# Design review of a minibinder against a Chryseobacterium DUF3060 protein

The target was a DUF3060 domain-containing protein from Chryseobacterium.

Target sequence: MKSIKTAAIFGILLLGTGTAFAQSRKTESTKGVEQTDGKVIEVEGVGHKLNYTLNGGIVQVSGGDNTVTVKGSAKKISVSGTGNKVYIDKVDNVTIEGGSNTVYYRTSGTKSGKPNSSLTGVGNKVVKQ

Starting binder sequence: SLEEAGKAAYEEYASKIRNAKSEEEKNDFYIEGHMQIAIALADENGSFSREGKRLYKKFSRKLLAVHQELLS

Modelled complex:
């Protein structure tokens, strides 16, 4: 068996891998837009593909191979893990720890126009779209 | 137990990182180890329990420390 074998880790139950729970979410979905009740979006685990709308607040992603799309803005995005992708329209602060994680953003509210970023580990990126 | 599963994944990849023959190999094992710890701690739906979240933070921090050791 391949070391990660994401197909075996719930990818074989593929129909469910994109539908996972963040503990603070009201719902889960691989394709739909989800609204949270709070200012914190928390995605934890492996293989989640989730969509949110946020107007300020915090996005936290932990684990592996999560894809999180956020319409709107966050004051901070924190990613811990590997292979995670976060898409957001506007973000001011980004912290990434781990490997091969990417945060894609369109704008930032900082004076430089770029998020304040702290990247630890290997192959982590913050990319303007 | 969940802790034993996370610890086993961590120990396997900590050893691989320490024995890596190049920076590229060390980085690959770090990335792979991060994933294997996450897999070991996730439930059948790919989610972390509260204990799983705590253990993931614990072992990912330990794995980072190993990655930051000098490559021989």

All structures and outcomes described here were predicted by computation, and none was measured in an experiment.

## The binder's loop and its flanking helices

The first variant swapped F to Q at position 48, in the binder's loop, where the ring had rested against target E44, G45 and G63. The swap was predicted to be strongly deleterious, so the starting design remained the template for further swaps. Q48 reached only G45, and the binder shifted, parting its Y56 from target S62. Glycines leave the backbone exposed, and a flat ring probably covered it better than a flexible amide.

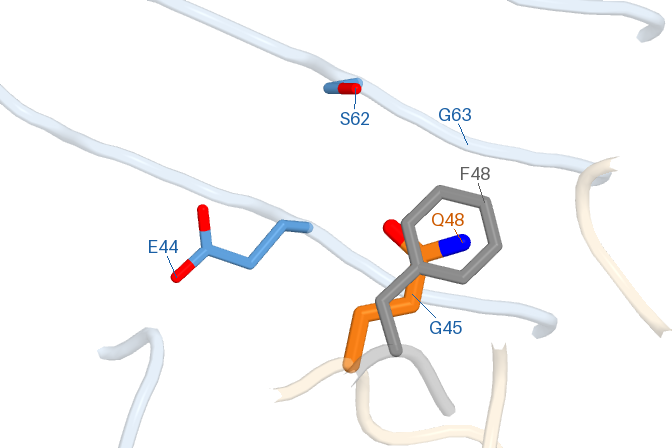
F to Q at position 48, with the old side chain in gray, the new one in orange, and target E44, G45, S62 and G63 in blue. Dashes in these pictures mark polar contacts in a single prediction; the discussion ignores those that don't recur across predictions.

In helix 2, Q to K at position 36 changed a residue with no lasting target contact. It was predicted to be beneficial and became the template. K36 made no stable contact either, though binder H34 now touched target G98, so any benefit was probably indirect.

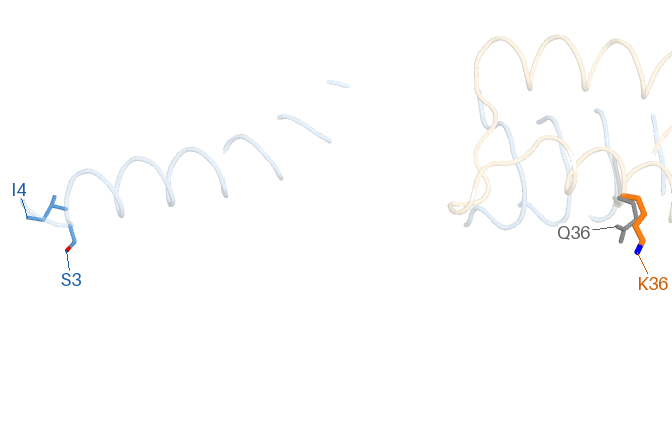
Q to K at position 36, with target S3 and I4.

Y to H at position 56 replaced a helix 3 ring lying against target S62, G63 and G81. This was expected to enhance affinity and was carried forward. H56 kept S62 and G63, while binder Y30 reached target G121 and binder A42 met target V46. A shorter side chain may have let the neighboring surface settle closer.

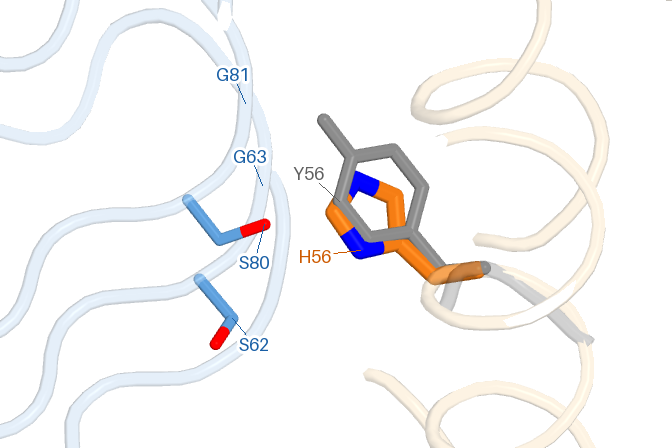
Y to H at position 56, with target S62, G63, S80 and G81 and the old binder laid onto the new pose.

## The edge near target V122 and the end of helix 3

Binder Y30, in helix 2, covered target G98, G121 and V122. Swapping Y to F at position 30 was predicted to be neutral, and the template stayed. F30 held the same partners in a shifted pose, where target E97 gained a salt bridge to binder R61 and lost touch with binder L64. The hydroxyl appeared dispensable.

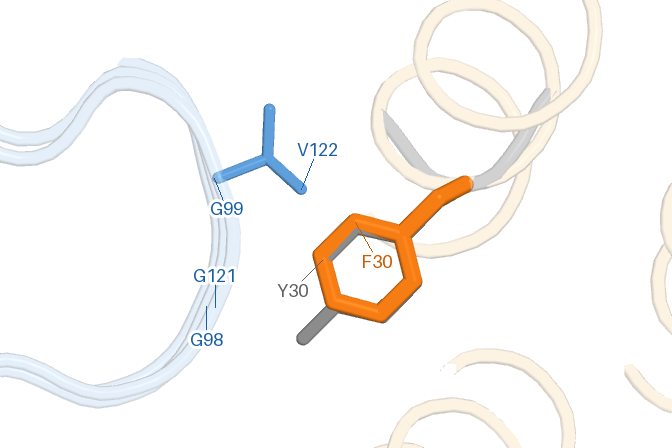
Y to F at position 30, with target G98, G99, G121 and V122 and the old binder overlaid on the new pose.

Y to Q at position 30 put an amide on that same patch. The variant was expected to reduce affinity and was dropped. Q30 only grazed V122. The R61 salt bridge appeared again, but binder H34, L64 and H67 lost target G81, T120 and V122, respectively. Taken with F30, this suggested that the ring was what mattered.

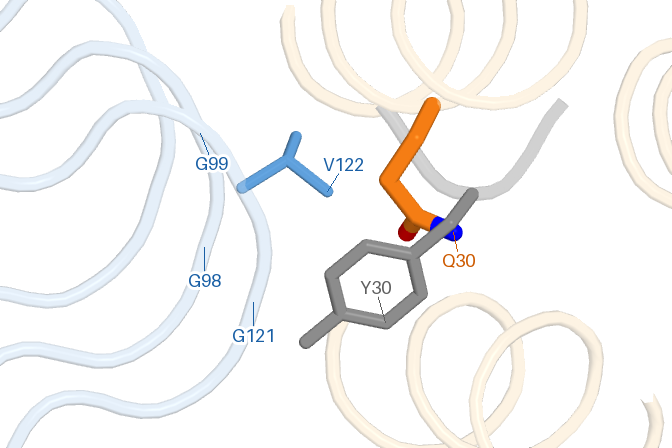
Y to Q at position 30, with target G98, G99, G121 and V122.

In helix 3, L to R at position 64 replaced a side chain touching target E97 and T120. Predicted to destabilize the complex, it was not kept. R64 formed a salt bridge with E97 but left T120, and binder H67 came away from target V122. The charge pair may not have repaid the cost of accommodating a long side chain.

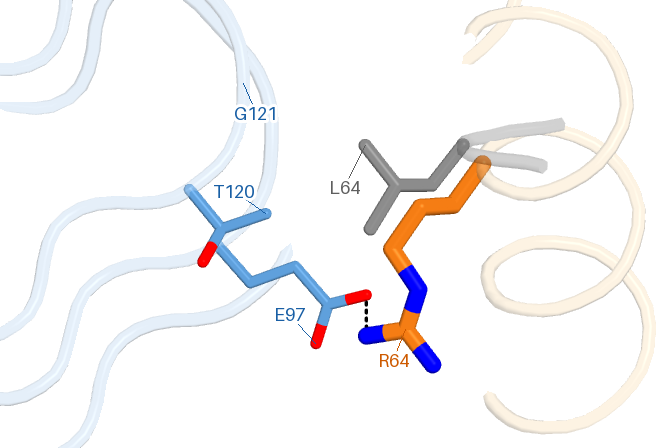
L to R at position 64, with target E97, T120 and G121.

Farther along, L to A at position 70 shortened a residue with no persistent target contact. The swap was predicted to stabilize the complex and joined the template. A70 also stayed off the target, the pose moved, and binder H67 lost target V122. These contacts did not explain the gain.

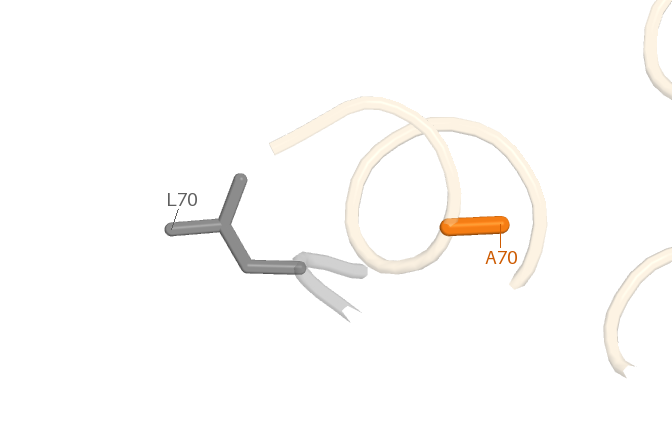
L to A at position 70, with the old binder overlaid on the new pose and no target residue near enough to draw.

## Helix 3 near target S62

H to F at position 56 exchanged a ring that by now touched target S62, G63 and S80. The prediction was neutral, so H56 stayed. F56 added G81, but the binder moved, separating its Y30 from target G121 and its H34 from target G98. Since F matched H, the earlier gain may have come from shedding tyrosine's hydroxyl and extra length.

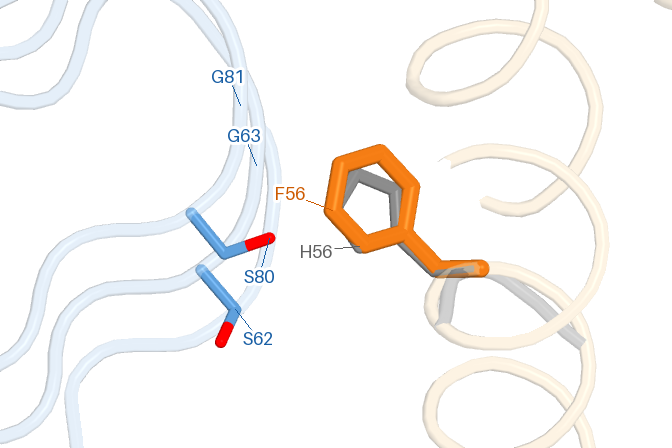
H to F at position 56, with target S62, G63, S80 and G81 and the old binder overlaid on the new pose.

Binder K53 formed salt bridges with target E42 and E44. Reversing its charge, K to E at position 53, was expected to leave affinity about unchanged and was not adopted. In an altered pose, E53 lay against the like-charged E44 and hydrogen-bonded to target S62. That bond may have compensated, or the salt bridges may have contributed little.

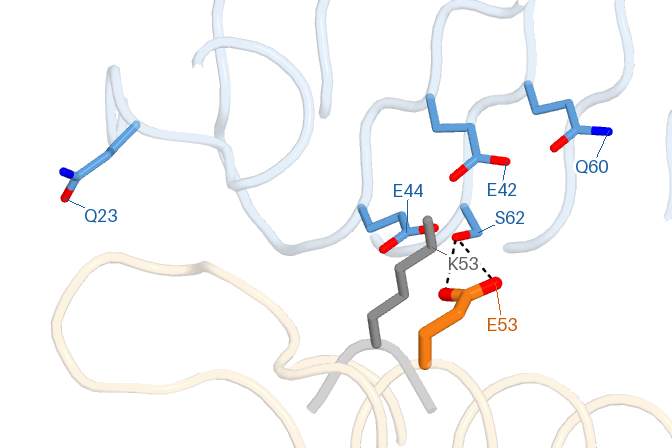
K to E at position 53, with target Q23, E42, E44, Q60 and S62.

## Helix 2 and the patch around target E97 and G98

H to Y at position 34 enlarged a helix 2 ring seated on target G81, T82 and G98. It was predicted to destabilize the complex severely and was discarded. Y34 hydrogen-bonded to target E97 but left T82. As the binder shifted, its F48 lost a backbone hydrogen bond to target E44, and its H56 lost target G63. The larger ring probably pushed the binder out of register.

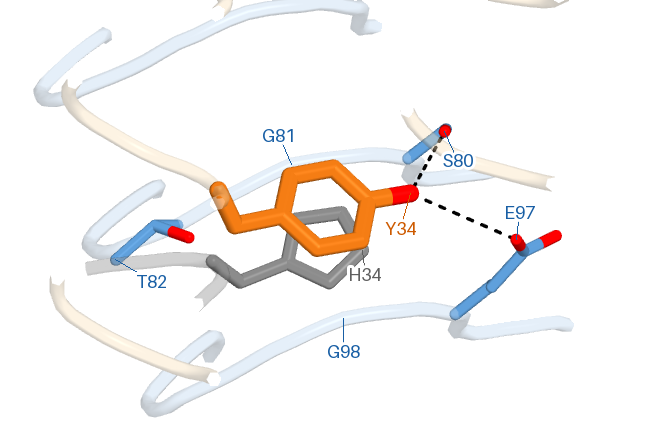
H to Y at position 34, with target S80, G81, T82, E97 and G98.

D to M at position 28 replaced a residue that merely brushed target M1. This was predicted to be neutral, leaving the template unchanged. M28 found no steady partner, consistent with a peripheral position.

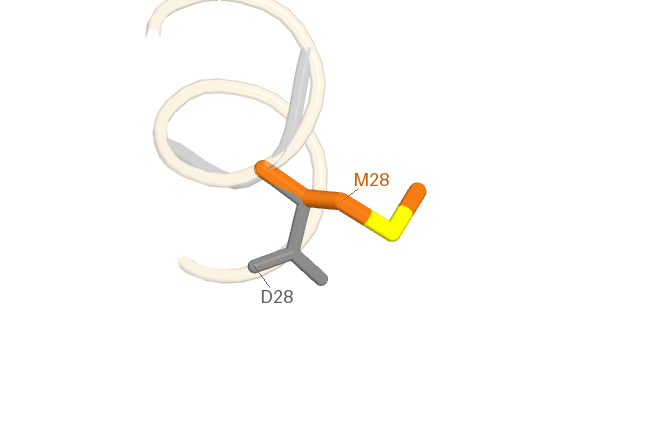
D to M at position 28, with the old binder overlaid on the new pose and no target residue near enough to draw.

H to L at position 34 put an aliphatic side chain where the ring had met target G81, T82 and G98. Affinity was expected to rise, and this variant became the template. L34 retained T82 and G98 in a shifted pose, while binder Y30 lost target G121 and binder I31 lost target V122. A compact, nonpolar group may have fitted this spot better than either ring.

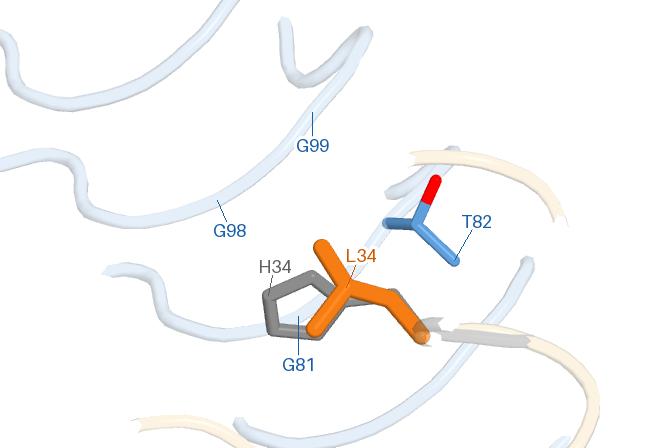
H to L at position 34, with target G81, T82, G98 and G99 and the old binder overlaid on the new pose.

L to S at position 64 trimmed the side chain lying against target E97 and T120. The swap was predicted to be neutral and was not retained. S64 had no consistent target contact. Leucine's contacts thus seemed expendable, and arginine's penalty more likely arose from its own bulk or charge.

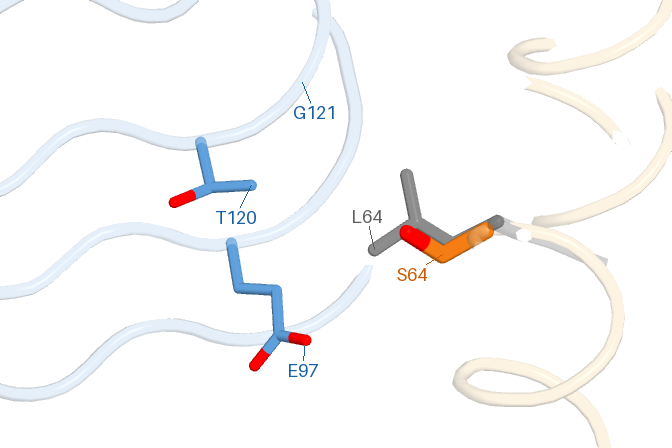
L to S at position 64, with target E97, T120 and G121.

## The surface around target G63 and T82

F to R at position 48 replaced the loop residue that covered target E44, G45 and G63 and shared a backbone hydrogen bond with E44. It was predicted to be deleterious, and F48 stayed. Of those partners R48 kept only G45, while hydrogen-bonding to the side chain and backbone of target S62. As with glutamine, a flexible polar group apparently could not stand in for the ring.

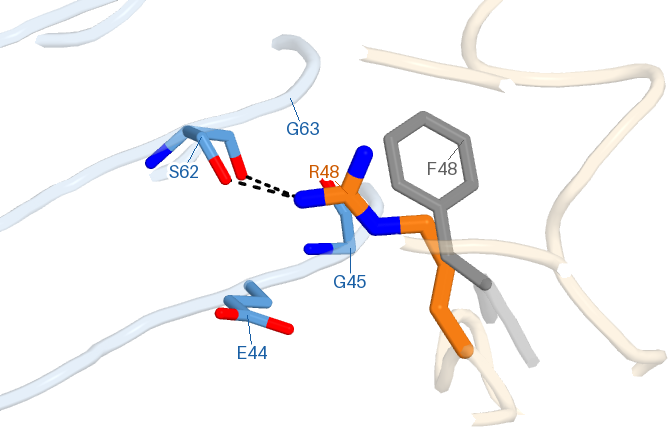
F to R at position 48, with target E44, G45, S62 and G63.

Binder A38, in helix 2, sat against target G63. Swapping A to Q at position 38 was expected to reduce affinity sharply, and the variant was set aside. Q38 still touched G63, but the pose changed. Binder M35 lost target G64, D65 and T82, although binder I31 regained target V122. The longer side chain probably wedged this part of the helix away.

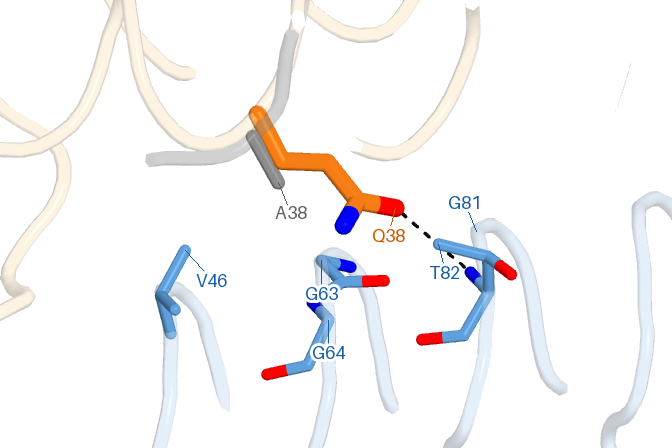
A to Q at position 38, with target V46, G63, G64, G81 and T82.

A to S at position 38 added just a hydroxyl beside target G63. The predicted effect was neutral, and the template kept alanine. S38 preserved that contact, and binder H56 picked up target S80. Size seemed to matter more here than polarity.

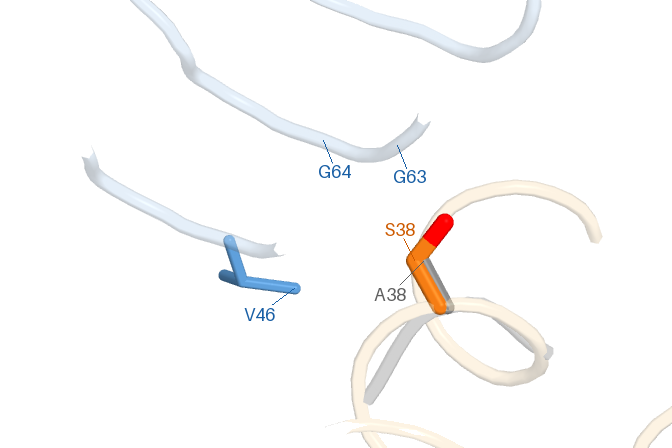
A to S at position 38, with target V46, G63 and G64.

I to N at position 31 made a helix 2 residue touching target G99 polar. It was predicted to be neutral and was not carried forward. N31 kept G99 and hydrogen-bonded to target T82 and S100, while binder H67 regained target V122. The new bonds may only have offset the cost of stripping water from the amide.

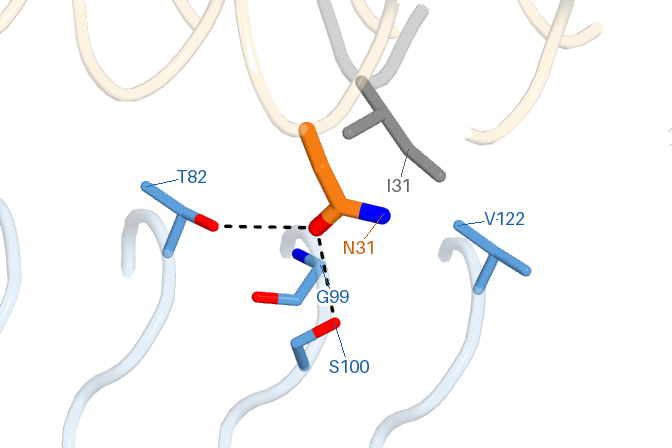
I to N at position 31, with target T82, G99, S100 and V122.

## The whole interface

The best design combined Q to K at position 36, Y to H at position 56, L to A at position 70 and H to L at position 34. Together, these swaps were predicted to be strongly beneficial relative to the start, and the interface was modelled with confidence.

Final binder sequence: SLEEAGKAAYEEYASKIRNAKSEEEKNDFYIEGLMKIAIALADENGSFSREGKRLHKKFSRKLLAVHQEALS

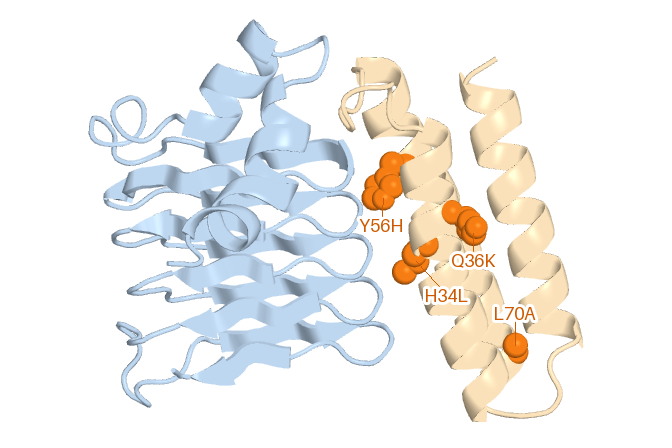
The final complex, with the target in pale blue, the binder in pale orange and side chains that differ from the start as orange spheres.

The predictions favored a close fit to the target's glycine-rich surface. On the binder, that meant F at position 48, an aromatic Y or F at 30, a small A or S at 38, L at 34, and H or F at 56. Binder M35 against target G64, D65 and T82, and the backbone hydrogen bonds from binder G46 to target V46 and H48, were present in both the starting and final designs, though neither position was varied.

Binder positions 28, 31 and 53 tolerated the swaps tried, and 64 accepted S. K36 and A70 were favored without steady target contacts. The predictions argued against bulky Y at 34, long side chains such as Q at 38 and R at 64, and flexible polar replacements for the rings at 30 and 48. No swap that gave its own side chain a new hydrogen bond or salt bridge to the target was predicted to enhance affinity.